# Side-chain swaps in a minibinder against YgiN

The target is the quinol monooxygenase YgiN from Desulfocapsaceae.

Target sequence: MTENNASEHTTAITVLWEYIVRDGYLDQFLQAYASDGTWAELFRKHPGYLKTELIRDSSNPNRFITIDHWVSLPAYSTMKHLSRNEYKSMDEHCEKFTVDENYIGVFAQLTDRQQP

Starting binder: RRFEEPTEEELRAILRELARLLRTASGEELIISFYNIAMALGMSAEEAIAFLRENGVNDEEIIRRVRELFENQ

Here is the predicted structure of the unmutated complex.
């Protein structure tokens, strides 16, 4: 990641995670990962959090993606560092809800080059 | 959401962002956050203060508060 060279401008980002939900755990997964879930409550305590979206794969009903919106990469990184104990505790609690969890990445809002 | 320890690169990016925010805001939460990241990077009070000044943070109340945080650890 070379965003250090992108320099002075702070750009809103999204952080994407993929989950395969474990049979029998959908309700618990939703309580934690939905836009108003316990993860969102943790993030909301920190400056720069915007929102979380939870989307479901139309072809695989057990597959979900979370899309976490932050005003900047440093805001997101700052939350992880300062809340690391609470974050780890939440992650441990939530591990049983899924059979697979994959980090997709961090994505920056593109500067409009081709669109008005 | 697995937790991964931040790299030194990520910590430095966080520090720069906190300094940038402190150019125009001075809330105690931001100041404490800056201090915590500086501590995570192993910086001395003098190094942290120099970093703030290099990044345009010259408000002496912010500087004093940062120094106090280092002194009270």

All structures and binding outcomes here are computer predictions, with nothing measured in the lab.

## 1. R1H

The binder's N-terminal R1 sits against the target's W17, Y33, W39, F43, T66 and Y87. It also hydrogen bonds to T66, forms a salt bridge with D68 and makes backbone hydrogen bonds to Y19 and E101.

With histidine there, the variant ranks about level with the starting design, which stays as the current lead. H1 gives up T66 and D68 but keeps the aromatic contacts and backbone bonds, and it hydrogen bonds to W17. The salt bridge looks dispensable.

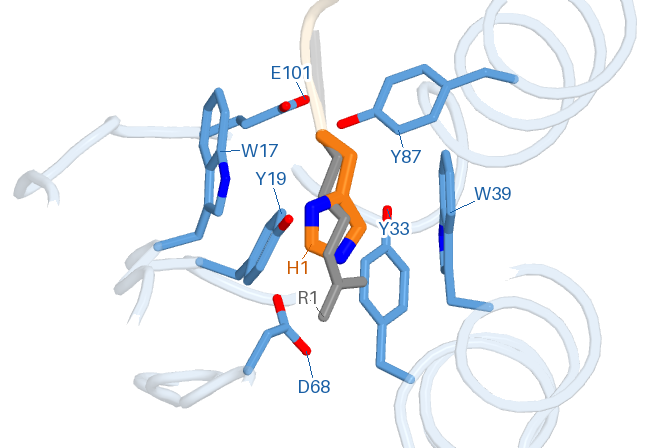
R1H among target W17, Y19, Y33, W39, D68, Y87 and E101, with the old side chain gray, the new one orange and target residues blue. Dashes in these pictures mark polar contacts in a single prediction; a bond that most other predictions lack is treated as absent in the text.

## 2. E9H, R16Q, R20L, I37K

In the binder's first helix, E9, R16 and R20 have no lasting target contacts. I37, in the second helix, rests on the target's H81.

This variant underperforms badly in silico and is dropped. It has no reliable bound structure. Putting a charge at a hydrophobic contact makes I37K a suspect, but the swaps cannot be separated.

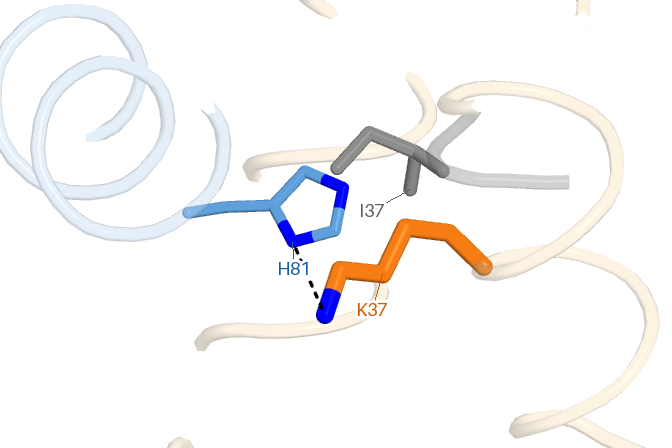
I37K beside target H81.

## 3. R1L, R2E, F3W, L11K

Binder R1 occupies the aromatic pocket, while R2 touches target W17 and holds E101 through hydrogen bonds and a salt bridge. F3 lies against target K80, R84, Y87 and K88, and L11 only grazes H81.

The ranking hardly moves, so the current lead stays. L1 retains part of the aromatic packing, and W3 keeps the phenylalanine's partners while adding a backbone hydrogen bond to target D91. E2 still touches W17 but sits near the like charges of target E95 and E101. K11 makes no stable contact, and binder L18 now meets target L82. Gains and losses may be cancelling.

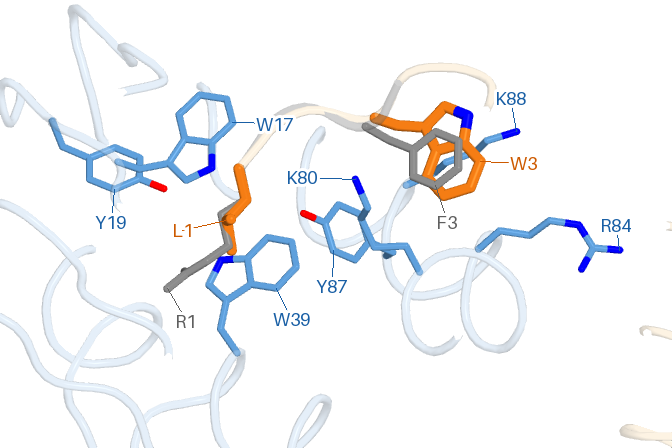
R1L and F3W with target W17, Y19, W39, K80, R84, Y87 and K88.

## 4. F3L, E5Q, E10K, E17D

Binder F3 nestles among target K80, R84, Y87 and K88, and E5 forms a salt bridge with K88. In the first helix, E10 brushes target S77 and E17 rests on P74.

The combination ranks far worse and is discarded. No dependable binding geometry emerges. Losing the ring at position 3 and negative charge near a basic target surface could both hurt, though neither is isolated here.

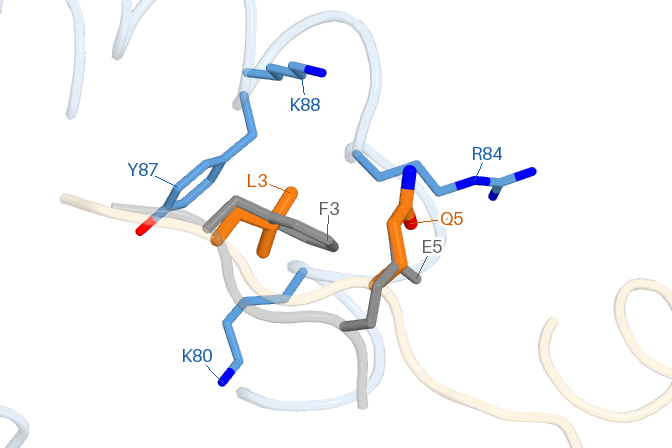
F3L and E5Q near target K80, R84, Y87 and K88.

## 5. R1E

This swap reverses the charge of binder R1, which lies in the target's aromatic pocket and pairs with D68.

In silico, the variant underperforms the current lead by a wide margin and is set aside. Its placement on the target is uncertain. Since histidine is tolerated without the salt bridge, the likelier problem is burying a carboxylate among aromatic rings, close to the target's acidic D68 and E101.

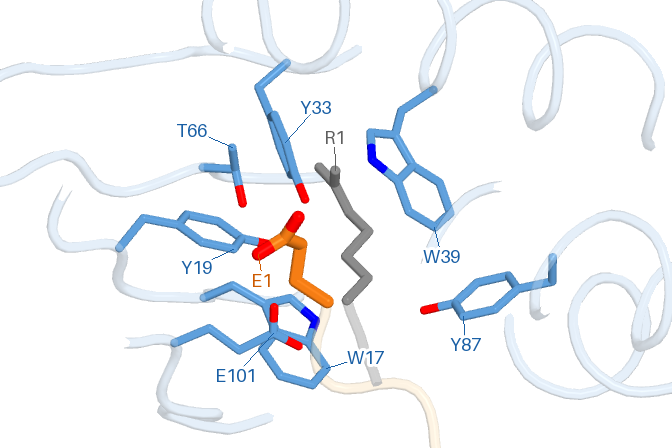
R1E overlaid on the earlier design's pose, with target W17, Y19, Y33, W39, T66, Y87 and E101.

## 6. F3R

Here only binder F3 changes, the ring cradled by target K80, R84, Y87 and K88.

Arginine ranks much worse and is not kept. The prediction settles on no convincing complex. The long lysine and arginine side chains of the target offer greasy surfaces for a ring, but their positive tips probably repel another cation.

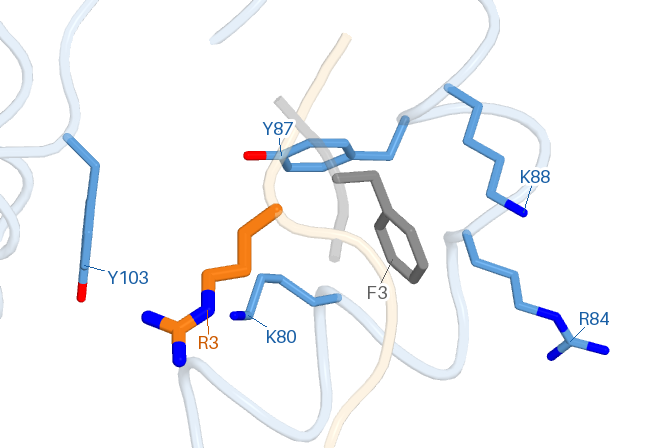
F3R overlaid on the earlier design's pose, near target K80, R84, Y87 and K88.

## 7. S33G

S33, in the binder's second helix, makes only glancing contact with target L82.

The glycine variant outperforms the starting design in silico and becomes the current lead. G33 still just skims L82, while binder L18 now packs against it. Removing the side chain may let the helices settle closer to the target. However, that L18 contact also appears in variant 3 with no net gain, so the contacts explain little.

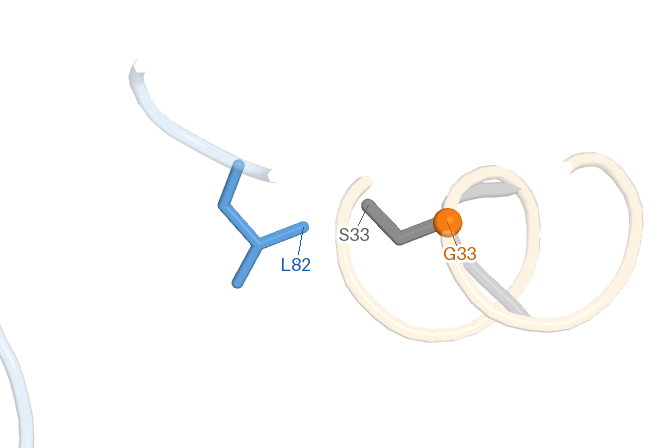
S33G beside target L82, with the old binder overlaid on the new pose.

## 8. E5L

In the current lead, the binder's loop residue E5 forms salt bridges with target R84 and K88.

Leucine ranks far worse, so the glutamate stays. L5 finds no stable partner, and binder R2 also loses its salt bridge to target E101. The acid probably helps fasten the N-terminal loop to this basic patch, which a hydrocarbon side chain cannot do.

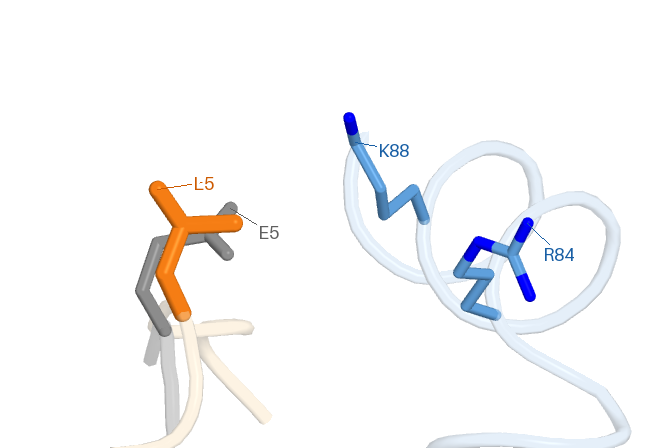
E5L near target R84 and K88.

## 9. N36E

Binder N36, in the second helix, only just reaches target H81.

This swap outperforms the current lead by a large margin in silico and is carried forward with G33. E36 hydrogen bonds to H81 and forms a salt bridge with target R84. Its extra length and negative charge likely turn a marginal contact into an anchor for the helix.

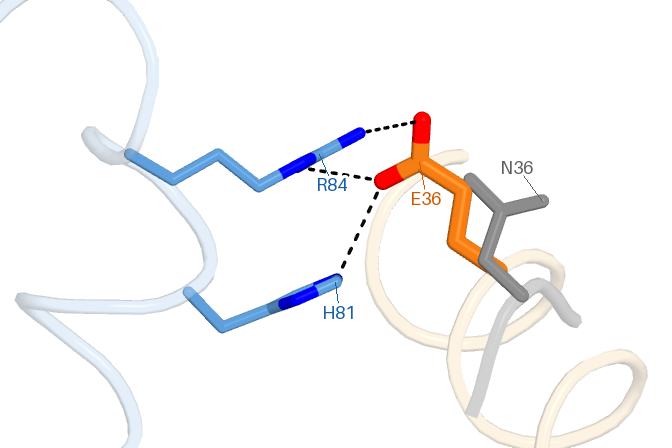
N36E with target H81 and R84.

## 10. R1P

Binder R1 still fills the target's aromatic pocket, with polar links to Y19, T66, D68 and E101.

Proline leaves the ranking essentially unchanged, and the current lead keeps its arginine. P1 loses those links and the F43 contact, but sits against target W17, Y33, W39 and Y87, with a backbone hydrogen bond to Y87. Proline stacks well on aromatic rings, which may compensate.

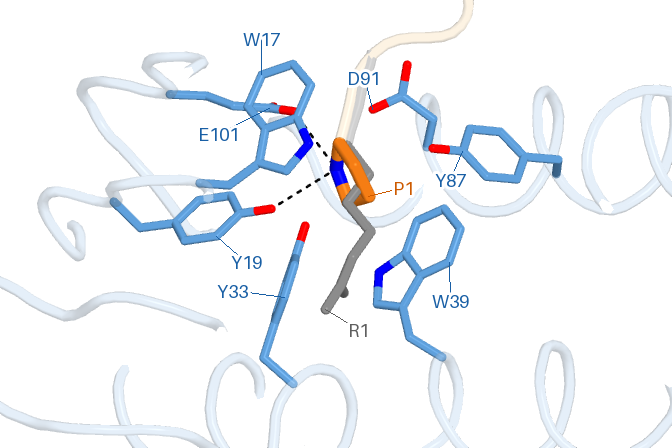
R1P among target W17, Y19, Y33, W39, Y87, D91 and E101.

## 11. R2G, F3Q, G33D, E36N

Binder R2 touches target W17 and hydrogen bonds to E101, and F3 occupies the site around K80, R84, Y87 and K88. G33 skims target H81 and L82, while E36 engages H81 and R84.

The variant underperforms heavily in silico and is rejected. There is no trustworthy complex to inspect. E36N undoes the gain from variant 9, so it probably contributes, but losing the ring, loosening the loop or crowding position 33 could also matter.

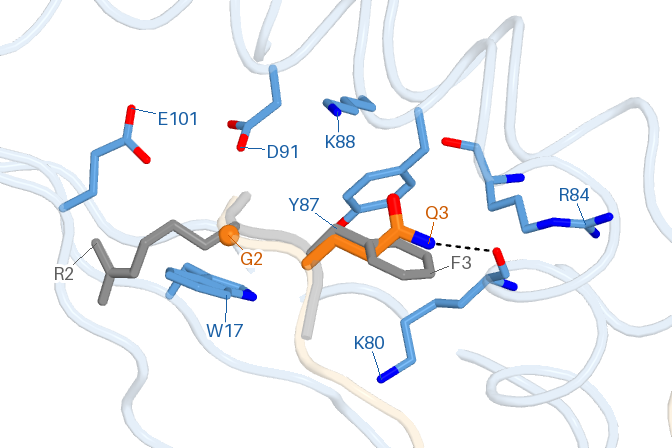
F3Q and R2G near target W17, K80, R84, Y87, K88, D91 and E101.

## 12. R2Y, F3Q, E36L, I37L

These swaps replace binder R2 at target W17 and E101, F3 in its basic cradle, E36 at target H81 and R84, and I37 against H81.

The result ranks far below the current lead and goes no further. Its binding mode is unresolved. Like variant 11, it removes both the ring at 3 and the acid at 36, which are plausible causes, though their shares are unknown.

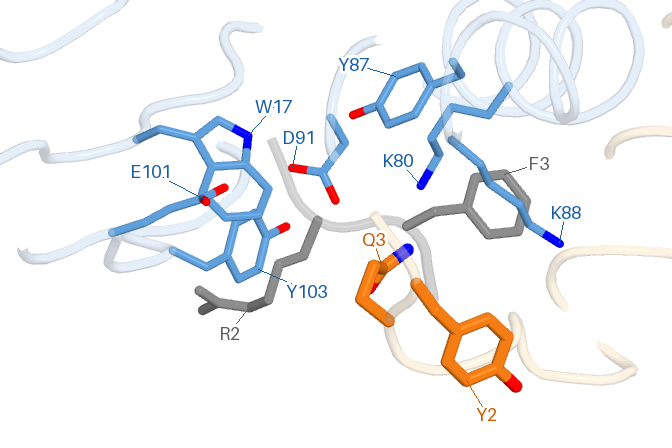
F3Q and R2Y overlaid on the earlier design's pose, with target W17, K80, Y87, K88, D91 and E101.

## 13. R1D

Aspartate replaces binder R1, the occupant of the target's aromatic pocket and the partner of D68.

The variant ranks far worse and is abandoned. D1 loses the pocket contacts and lies near the like charge of target D91. Binder R2 also loses its hydrogen bonds to target E101, and F3 comes off R84. Together with R1E, this suggests the pocket rejects acids, with disruption spreading along the loop.

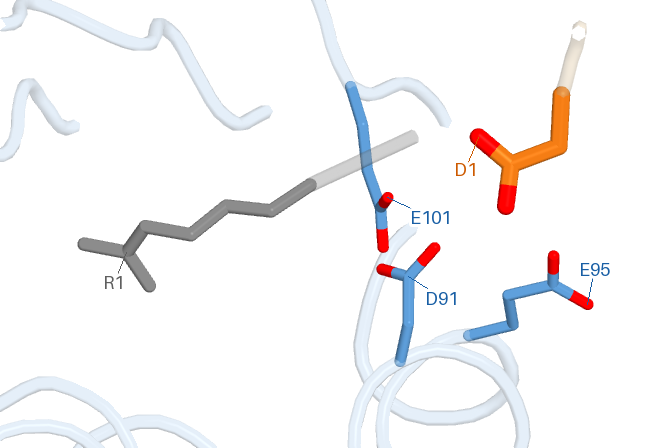
R1D near target D91, E95 and E101, with the old binder overlaid on the new pose.

## 14. R1F

A phenyl ring takes the place of binder R1, which combines aromatic packing with bonds to target T66 and D68.

In silico the two designs perform about equally, and the current lead stands. F1 contacts target W17, Y19, Y33, W39, F43, T66 and Y87, with backbone hydrogen bonds to Y19 and D91. Nonpolar packing seems to substitute for the arginine's polar bonds without improving on them.

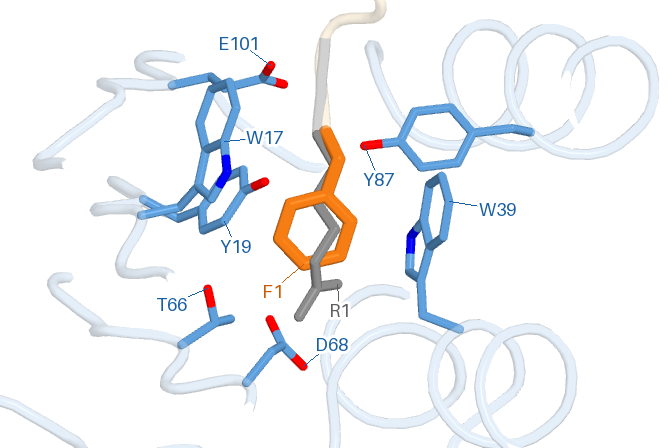
R1F among target W17, Y19, W39, T66, D68, Y87 and E101.

## 15. T24A

T24, in the binder's first helix, has no consistent contact with the target.

Alanine ranks about the same and is not adopted. It makes no lasting contact either, as expected for a position outside the interface.

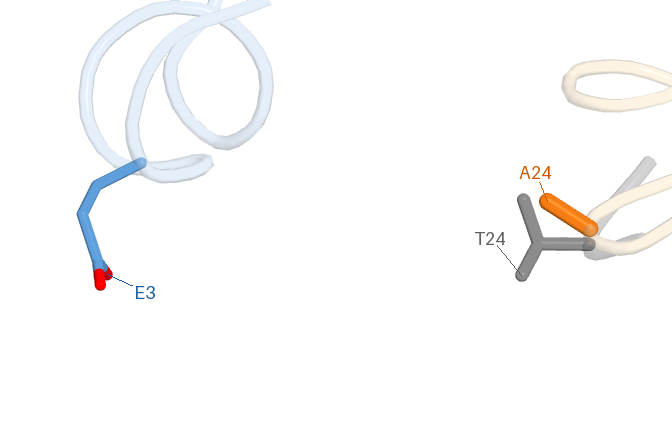
T24A shown with target E3.

## 16. A13S

Binder A13, also in the first helix, lightly touches target P74.

The ranking shows no real change, so alanine remains. S13 grazes P74 in the same way, probably because a hydroxyl adds little reach and suits a proline ring no better.

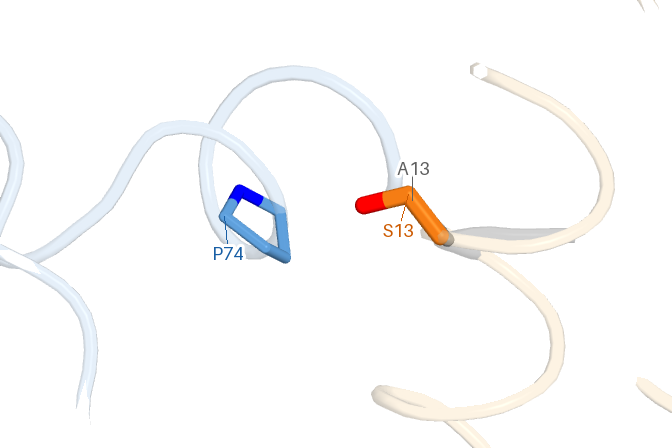
A13S beside target P74.

## 17. R1P, F3W, A13M, L21R

Binder R1 sits in the aromatic pocket and F3 against target K80, R84, Y87 and K88. In the first helix, A13 brushes target P74 and L21 rests on P47.

Together these swaps outperform the current lead in silico, and all are kept. P1 packs as in variant 10, and W3 again adds a backbone hydrogen bond to target D91. M13 covers target L73 and P74, while R21 keeps P47 and reaches T78. Binder E10, itself unchanged, now packs against and hydrogen bonds to target S77 and forms a salt bridge with K80.

R1P is neutral alone and F3W belongs to an earlier neutral set, so broader contact along the first helix is a plausible explanation. Still, no single swap can be credited.

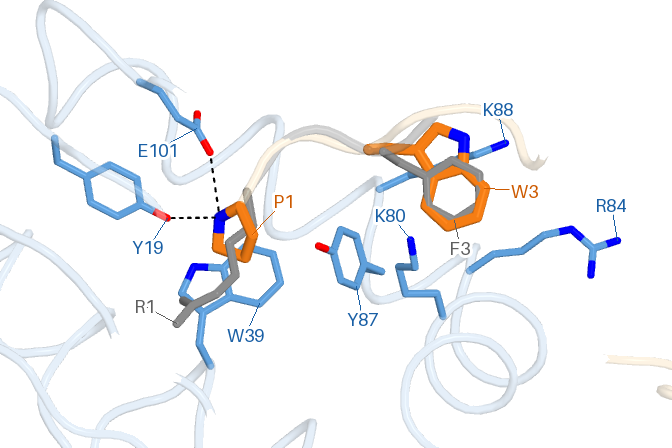
R1P and F3W with target Y19, W39, K80, R84, Y87, K88 and E101.

## The overall best design

Variant 17 is the best design, carrying R1P, F3W, A13M, L21R, S33G and N36E. It ranks far better than the starting binder, and its interface is predicted with confidence.

Final binder: PRWEEPTEEELRMILRELARRLRTASGEELIIGFYEIAMALGMSAEEAIAFLRENGVNDEEIIRRVRELFENQ

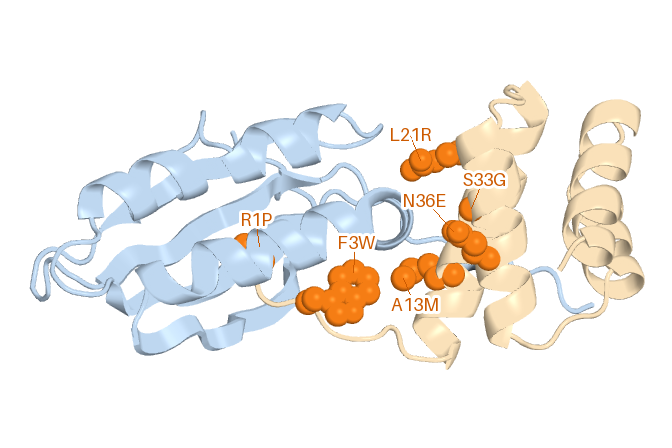
The whole final complex, with the target pale blue, the binder pale orange and side chains that differ from the start as orange spheres.

## What this target wants from a binder

At binder position 1, the predictions favor a side chain that packs against the target's aromatic pocket around W17, Y33, W39 and Y87. Arginine, histidine, proline and phenylalanine rank alike, while both acids rank far worse. Binder R2 adds hydrogen bonds to target E101, although it is never swapped alone.

The target's basic patch of K80, R84 and K88, together with Y87, appears to want an aromatic ring at binder position 3, either phenylalanine or tryptophan. Arginine there is strongly disfavored, and leucine and glutamine appear only in poorly ranked combinations. The predictions also favor glutamates around this patch: binder E5 for K88, and E36 for H81 and R84, the latter giving the largest gain from a single swap.

Along the helices, the best model packs binder M13, I14, E17, L18, R21 and I37 against the target surface running from L73 to L82, plus P47. Glycine is favored over serine at binder position 33. The clearest things to avoid are an acid at position 1, an arginine at position 3 and the loss of the glutamates at 5 and 36.